Replacing residues in a minibinder against an anti-sigma regulatory factor

The target is an anti-sigma regulatory factor (Ser/Thr protein kinase) from Acetobacteraceae, possibly one domain of it.

Target sequence: MKPLTLALPAELARAAELAAWVEGAVTAWNLPSARAHALHLCAEEIFANIAMHAAPAEVTVTLEGDATRQVMVFTDTGPPFDPTSAPPPPPPTDFDSIGIGGRGLLLVRRFAGTMAHAREDGRNRLELTFG

Starting binder, the first baseline: MIYEEIRDLLYIIIWLLKENKIKDIDKLIERLTRIYEKMKKAGLPESLLQKLGNLIDKLRNSGNADIDEVFDSLFDIYREFRLLEFEEIEKKRQ

Modelled complex:
Amino acid sequence: MKPLTLALPAELARAAELAAWVEGAVTAWNLPSARAHALHLCAEEIFANIAMHAAPAEVTVTLEGDATRQVMVFTDTGPPFDPTSAPPPPPPTDFDSIGIGGRGLLLVRRFAGTMAHAREDGRNRLELTFG
Amino acid sequence: MIYEEIRDLLYIIIWLLKENKIKDIDKLIERLTRIYEKMKKAGLPESLLQKLGNLIDKLRNSGNADIDEVFDSLFDIYREFRLLEFEEIEKKRQ
Repeated sequence: MKPLTLALPAELARAAELAAWVEGAVTAWNLPSARAHALHLCAEEIFANIAMHAAPAEVTVTLEGDATRQVMVFTDTGPPFDPTSAPPPPPPTDFDSIGIGGRGLLLVRRFAGTMAHAREDGRNRLELTFG
Repeated sequence: MIYEEIRDLLYIIIWLLKENKIKDIDKLIERLTRIYEKMKKAGLPESLLQKLGNLIDKLRNSGNADIDEVFDSLFDIYREFRLLEFEEIEKKRQ
């Protein structure tokens, strides 16, 4: 399968473009709803995280795989930042568990199979696997 | 602050649904109704309110709501809300 590639500035206003691009991959690969939700959630939360921490920067997102397994990679030109370096917050236990930060990344960890960061060639690289 | 409250409530519901930890449908309906009222107070678009209202109505009228349909609706609402939240953050930073 050919990898799909999108390049965007690290700006929250561009999140809708990323969402449309991910939907294109979901359609092209005929992915089931559960996988589509995982890809969309992870892409939006990671992109927002980069935009809030790395701006101004350029982000490149690649998505490769087939109908059963996908790999999504974010590469950004910002300063070193590893979103996996902090311990995750405790997960919610009931409907009254509000006000705890970092839960977007907790959802990413739950919906992606793996999440790994590296600093390579002056760029941050975050790899997510699905399936 | 109200955007953050809405986000946190949606996050909790998504997490609990994914973990299969929602056993009381009436409590789910109550929490979604709370989110609806917060979205209305925050002035979010009527189209988003209608999506959430339709989900609430579906849950009230079905004793055996299809969990996949609930996830589909909730993810659609969450994605749309997050994009609106991002716009609000960008507006404040400018």

Every structure and every change in binding described here is a computer model's prediction; none was observed in an experiment.

Q: What is the predicted effect of Glu19Tyr, Leu28Met, Phe75Val and Glu90Ser together on binding to the target?

A: Negative. On helix 1, Glu19 forms a salt bridge with the target's Arg110; Tyr19 offers a hydrogen bond instead. On helix 4, Phe75 packs against the target's His37, Leu41 and Phe111, while Val75 reaches only His37. Met28, on helix 2, still touches the target's Phe95, and Ser90 moves from Leu12 to Ala13. Valine's smaller size probably explains the lost contacts at 75, though the round can't separate the four replacements. The baseline stays.

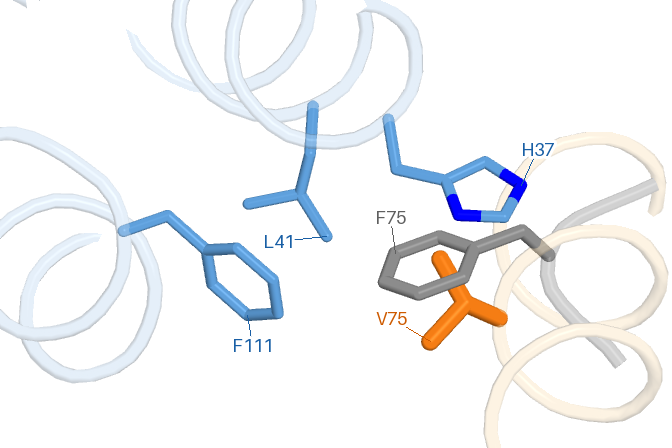
Phe75Val beside the target's His37, Leu41 and Phe111, with the old side chain in gray, the new one in orange and the target in blue. Each close-up shows one of several predicted models, with close polar atoms joined by dashes; only those that persist from model to model count as bonds in the text.

Q: Does the variant with Leu9Arg, Phe75Met, Leu83Gln and Glu90Ala lose affinity for the target?

A: No, it is predicted to gain affinity. Leu9, on helix 1, has little contact with the target's Ile98; the Arg9 side chain hydrogen-bonds to the backbone of Phe95 and Ser97. On helix 4, Met75 keeps all three of Phe75's partners. Gln83 still packs on the target's Ala15 and adds hydrogen bonds to Glu44 and the backbone of Ala16. Ala90 touches Ala13 rather than Leu12. A likely contribution is the polar reach of Arg9 and Gln83, which leucine lacks. All four replacements enter the baseline.

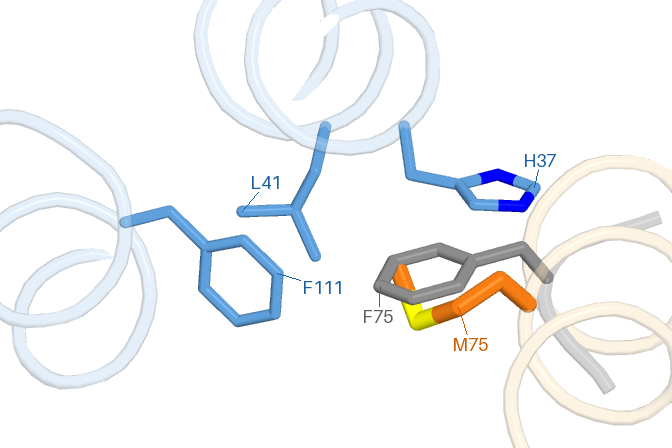
Phe75Met beside the target's His37, Leu41 and Phe111.

Q: Is the combination Arg9Gly, Ile12Arg, Leu16Asn and Phe86Ala deleterious to binding of the target?

A: Yes, strongly deleterious by prediction. Gly9 has no side chain to make Arg9's hydrogen bonds. On helix 1, Arg12 keeps contact with the target's Pro92 and Phe95 but brings its charge near Arg103, and Asn16 loses Leu16's contacts with Asp94 and Phe95. On helix 4, Phe86 packs on Leu12, Ala15, Glu44 and Ala48; Ala86 hardly reaches the first two. The likely common thread is lost greasy surface, but no single replacement can be blamed. The baseline is unchanged.

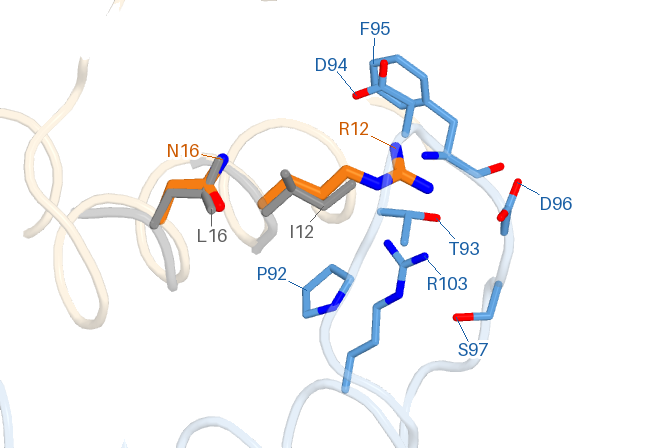
Ile12Arg and Leu16Asn near the target's Pro92, Phe95 and Arg103.

Q: What is the predicted effect of Ile12Lys, Ile14Ala, Glu19Gln and Leu28Met on binding to the target?

A: Negative, and by a large margin. Lys12 still packs on the target's Pro92 and Phe95, and its side chain hydrogen-bonds to the backbone of Phe95 and Ser97, but Arg9 loses its own bonds to those same two residues. Ala14, also on helix 1, no longer reaches Phe111. Gln19 hydrogen-bonds to Arg110 without the salt bridge, and Met28 keeps Phe95. Ala14 is probably just too short. These replacements are dropped.

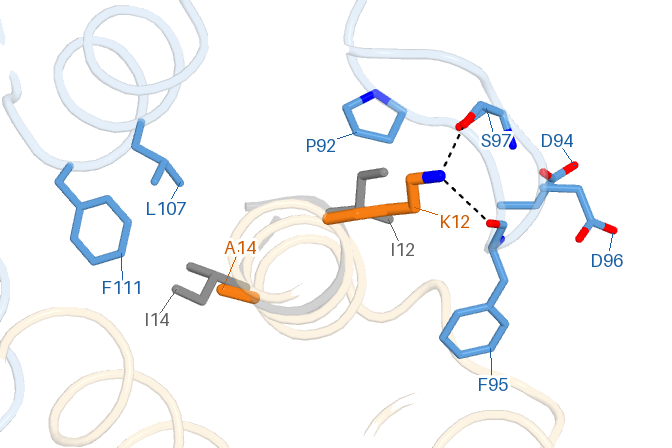
Ile12Lys and Ile14Ala near the target's Pro92, Phe95, Ser97 and Phe111.

Q: Does the variant with Glu19Asp, Lys27Val, Met75Val and Arg82Tyr lose affinity for the target?

A: Yes, a large loss is predicted. Asp19 keeps the salt bridge with the target's Arg110 but not the packing. On helix 2, Val27 holds on to Phe95 and gives up Lys27's salt bridge with Asp96. Val75 loses Phe111. On helix 4, Arg82 pairs with the target's Glu45; Tyr82 packs on Glu44 and Glu45 and hydrogen-bonds to the latter. An uncharged tyrosine probably answers that acidic patch less well than arginine. The baseline holds.

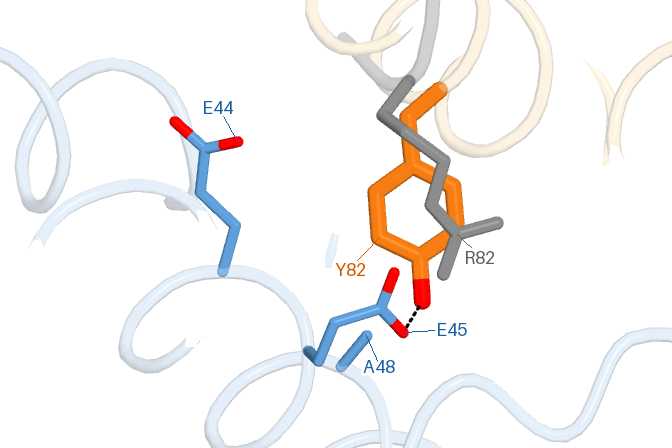
Arg82Tyr near the target's Glu44, Glu45 and Ala48.

Q: Is the set Ile13Val, Leu16Met, Glu19Arg and Phe86Glu deleterious to binding of the target?

A: Yes, strongly so by prediction. The model can't place this variant reliably on the target, so there are no new contacts to compare. In the baseline, Ile13 and Leu16 pack on the target's Phe95, Glu19 pairs with Arg110, and Phe86 sits among Leu12, Ala15, Glu44 and Ala48. Two replacements plausibly clash in charge: Arg19 faces an arginine, and Glu86 lies close to a glutamate. The baseline remains.

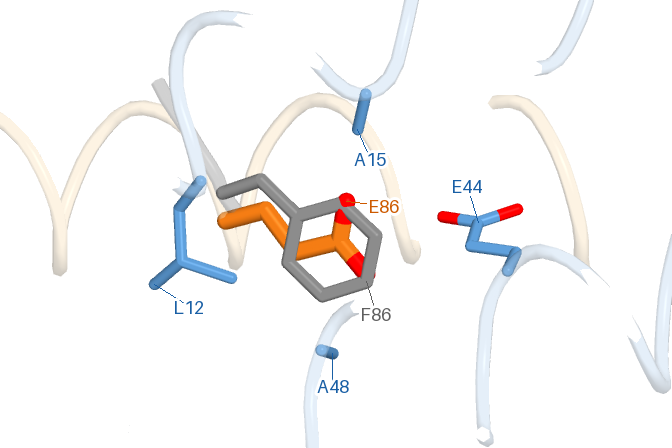
Phe86Glu near the target's Leu12, Ala15, Glu44 and Ala48.

Q: What is the predicted effect of Ile12Val, Ile13Val, Leu16Phe and Tyr78Phe on binding to the target?

A: Positive. On helix 1, Val12 still packs on the target's Pro92 and Phe95, and Val13 on Phe95. Phe16 covers more than Leu16 did, touching Pro92, Thr93, Asp94 and Phe95. On helix 4, Phe78 keeps Leu41 but loses Tyr78's hydrogen bond to Glu45. Arg9 swaps its hydrogen bonds for packing on Ile98. Phe16's broad, flat ring may help on this greasy loop, though the round doesn't isolate it. All four replacements join the baseline.

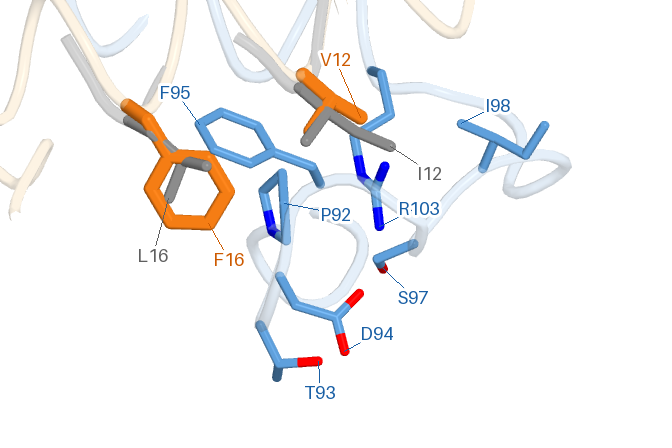
Ile12Val and Leu16Phe near the target's Pro92, Thr93, Asp94 and Phe95.

Q: Does the variant with Asp8Ala, Lys18Arg, Glu19Lys and Ile22Leu lose affinity for the target?

A: Yes, a loss is predicted. Ala8, on helix 1, nearly loses touch with the target's Ile98. Arg18 still packs on Arg110 and Phe111, but the backbone hydrogen bond from position 18 to Arg110 is gone. Lys19 puts a positive charge beside Arg110 where Glu19 made a salt bridge, and Leu22, in the loop after helix 1, lets go of Phe95. Repulsion at 19 is a reasonable suspect, not a proven one. The baseline stands.

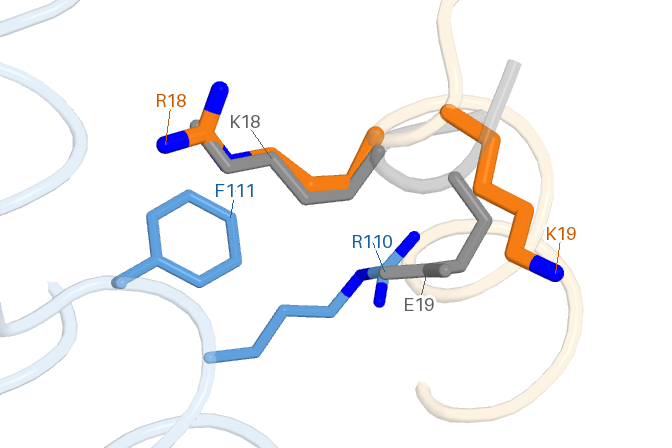
Lys18Arg and Glu19Lys near the target's Arg110 and Phe111.

Q: Is the combination Val12Asn, Lys27Ala, Arg34Gln and Gln83Asp deleterious to binding of the target?

A: Yes, deleterious by prediction. Asn12 keeps the target's Pro92, gains a hydrogen bond to the backbone of Ser97 and loses Phe95. Ala27 still touches Phe95. Gln34, on helix 2, loses Arg34's salt bridge with Asp96. Asp83 drops Gln83's contacts with Ala15 and Ala16 and sits near Glu44, another negative charge. That repulsion, with the polar Asn12 on a greasy patch, may account for the drop. None of this is kept.

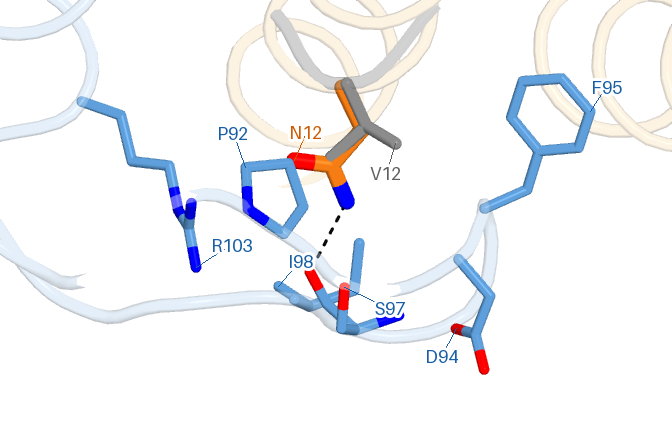
Val12Asn near the target's Pro92, Phe95 and Ser97.

Q: What is the predicted effect of Leu28Val, Asp72Gly, Arg82Asp and Gln83Val on binding to the target?

A: Negative, by a large margin. Asp82 sets a negative charge beside the target's Glu44 and Glu45, where Arg82 had packed on the first and paired with the second. Val83 keeps only Ala16. Gly72, on helix 4, has just a backbone hydrogen bond to His37, and Val28 still packs on Phe95. The charge reversal at 82 is the likeliest harm, though it wasn't tested alone. The baseline doesn't change.

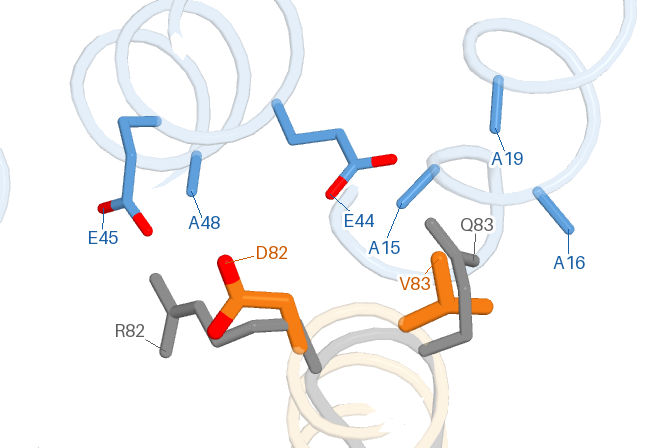
Gln83Val and Arg82Asp near the target's Ala15, Ala16, Glu44 and Glu45.

Q: Does the variant with Glu19Gln, Arg34Ala, Phe71Val and Asp72Thr lose affinity for the target?

A: Yes, a large loss is predicted. Gln19 keeps a hydrogen bond and packing at the target's Arg110, without the salt bridge. Ala34 loses its link to Asp96. On helix 4, Phe71 packs on His37 and Phe111, but Val71 reaches neither, and Thr72 only grazes His37, to which Asp72 hydrogen-bonds. Valine is probably too small to fill phenylalanine's place. The baseline carries on.

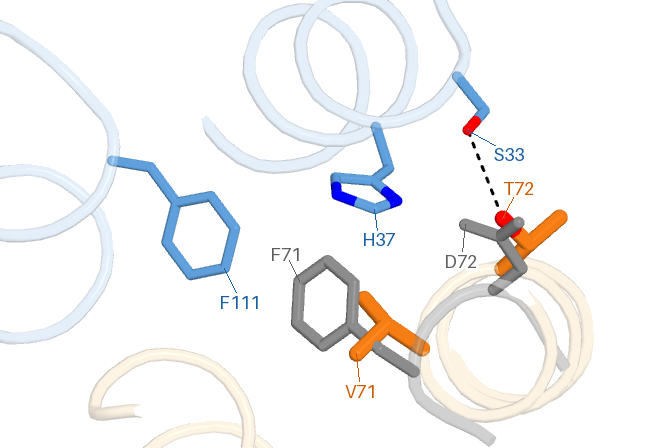
Asp72Thr and Phe71Val near the target's Ser33, His37 and Phe111.

Q: Is the set Phe16Leu, Arg34Lys, Asp76Asn and Gln83Met deleterious to binding of the target?

A: No, it is predicted to be neutral. Leu16 loses the target's Pro92 but keeps Thr93, Asp94 and Phe95. Lys34 doesn't make Arg34's salt bridge with Asp96. Residue 76, on helix 4, sits at the fringe of His37 either way. Met83 packs on Ala15 and Glu44, giving up the hydrogen bond to Ala16's backbone. Met83's length and greasy character may offset that loss. With no gain, the baseline stays.

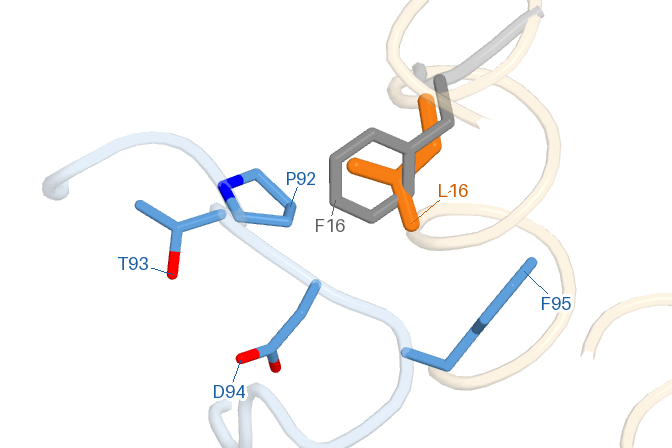
Phe16Leu near the target's Pro92, Thr93, Asp94 and Phe95.

Q: What is the predicted effect of Asp8Pro, Val13Leu, Lys27Leu and Arg34Ala on binding to the target?

A: Neutral. Pro8 still packs on the target's Ile98, and Leu13 and Leu27 both still pack on Phe95. Ala34 again lacks the salt bridge with Asp96. The new side chains at 13 and 27 are greasy, which plausibly suits an aromatic partner, and the pair at 34 looks dispensable in this setting. The baseline is retained.

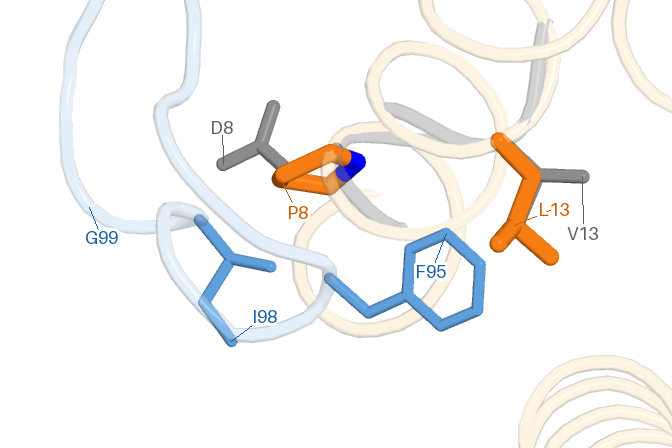
Asp8Pro and Val13Leu near the target's Phe95, Ile98 and Gly99.

Q: Does the variant with Tyr11Val, Arg31Asn, Asp72Ser and Gln83Tyr lose affinity for the target?

A: Yes, a loss is predicted. On helix 1, Tyr11 hydrogen-bonds to the target's Glu45 and packs on Glu45, Arg103, Gly104 and Leu107; Val11 keeps only Arg103 and Leu107. On helix 2, Asn31 stays on Phe95 without Arg31's salt bridge to Asp96. Ser72 keeps the hydrogen bond to His37, while Tyr83 turns to Glu44 and leaves the alanines. Valine's small, nonpolar side chain can't replace all that tyrosine does, which may matter most. The baseline stands.

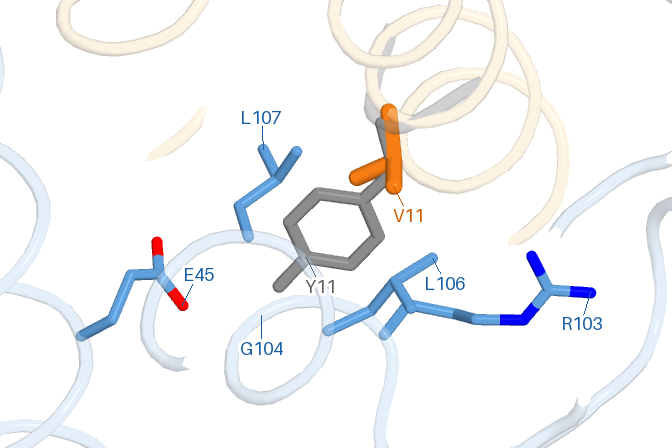
Tyr11Val near the target's Glu45, Arg103, Gly104 and Leu107.

Q: Is the combination Asp8Glu, Asn20Gly, Ala42Val and Gln83Met deleterious to binding of the target?

A: No, it is predicted to be neutral. Glu8 trades the target's Ile98 for slight contact with Arg103. Positions 20, in a loop, and 42, on helix 2, don't touch the target before or after. Met83 again packs on Ala15 and Glu44 in place of Gln83's hydrogen bond. Little of the interface changes, which fits the result. The baseline is left as it is.

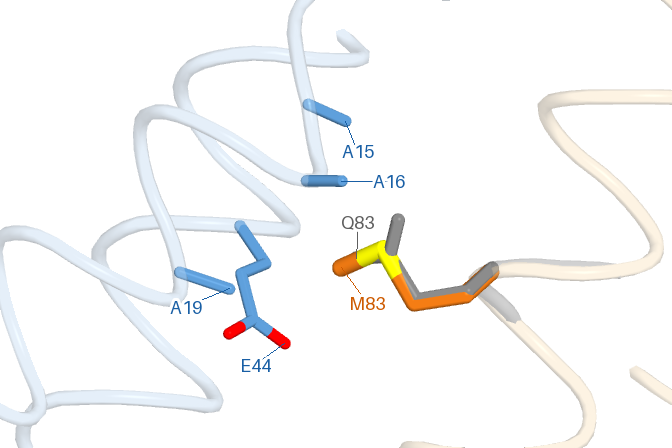
Gln83Met near the target's Ala15, Ala16, Ala19 and Glu44.

Q: What is the predicted effect of Asp8Trp, Leu28Trp, Met75His and Arg82His on binding to the target?

A: Negative, by a large margin. The model finds no dependable placement for this variant, so its contacts can't be read. What is at stake is clear from the baseline: Asp8 on the target's Ile98, Leu28 on Phe95, Met75 among His37, Leu41 and Phe111, and Arg82 paired with Glu45. Two bulky tryptophans may fit poorly, but that is a guess. The baseline remains.

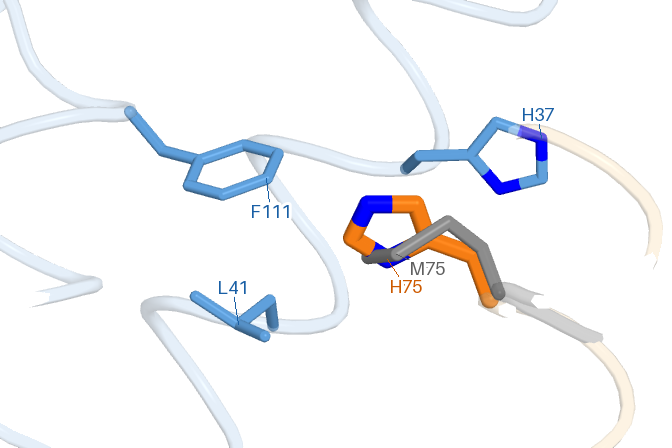
Met75His, laid onto the earlier design's pose, near the target's His37, Leu41 and Phe111.

Q: Does the variant with Arg9Lys, Val12Arg, Val13Thr and Arg93Lys lose affinity for the target?

A: Yes, a loss is predicted. Lys9 no longer touches the target's Ile98. Arg12 gains hydrogen bonds to the backbone of Phe95 and Ser97 but stops packing on Phe95, and Thr13 only brushes that ring. Lys93, near the end of helix 4, loses slight contacts with Ala51 and Met52. More polar side chains at 12 and 13 probably suit Phe95 less well than valine. The baseline is kept.

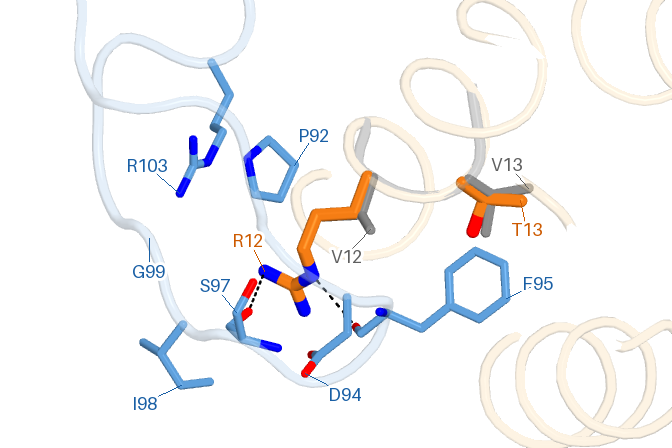
Val12Arg and Val13Thr near the target's Pro92, Phe95, Ser97 and Arg103.

Q: Is the set Val13Thr, Lys18Gln, Leu28Tyr and Gln83Glu deleterious to binding of the target?

A: Yes, deleterious by prediction. Thr13 again makes only slight contact with the target's Phe95. Gln18 keeps Phe111 but loses Arg110, including the backbone hydrogen bond. Tyr28 still packs on Phe95. Glu83 gives up both alanines and sits near Glu44, so like charges probably repel. The replacements aren't separated, and the baseline stands.

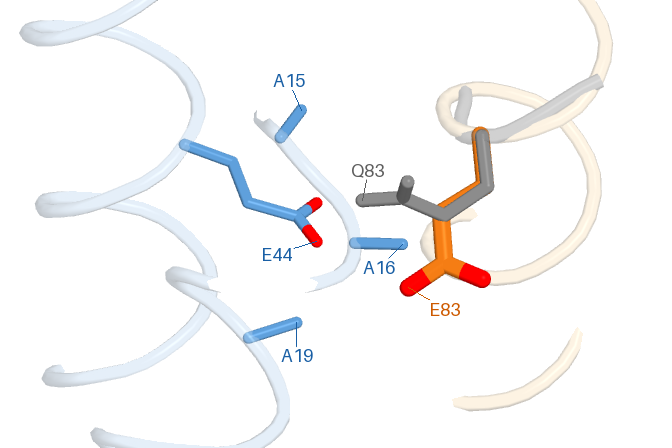
Gln83Glu near the target's Ala15, Ala16, Ala19 and Glu44.

The best predicted design is therefore the starting binder with Leu9Arg, Ile12Val, Ile13Val, Leu16Phe, Phe75Met, Tyr78Phe, Leu83Gln and Glu90Ala.

Final sequence: MIYEEIRDRLYVVIWFLKENKIKDIDKLIERLTRIYEKMKKAGLPESLLQKLGNLIDKLRNSGNADIDEVFDSLMDIFREFRQLEFEEIAKKRQ

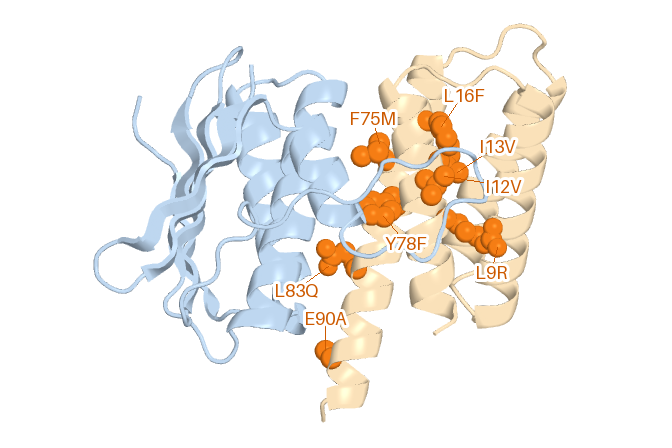
The whole final complex, target in pale blue and binder in pale orange, with the side chains that differ from the start shown as orange spheres.

What does this target want from a binder? The predictions favor a greasy helix 1 face against the loop around the target's Phe95: valine at 12 and 13, and phenylalanine or leucine at 16. Polar or charged residues at 12, and threonine at 13, appear only in weaker variants. Tyr11 and Ile14 are best left alone, as is Glu19, whose every replacement sits in a losing set.

On helix 4, the predictions favor Phe71, Met75 and Phe86 as greasy contacts, with Asp72 facing His37 and Arg82 facing the acidic Glu44 and Glu45. Position 83 accepts glutamine or methionine, but acids there, as at 82, are best avoided. On helix 2, Leu28 looks worth keeping, while the salt bridge from Arg34 seems optional. Because replacements always came in groups, these are leanings, not verdicts on single residues.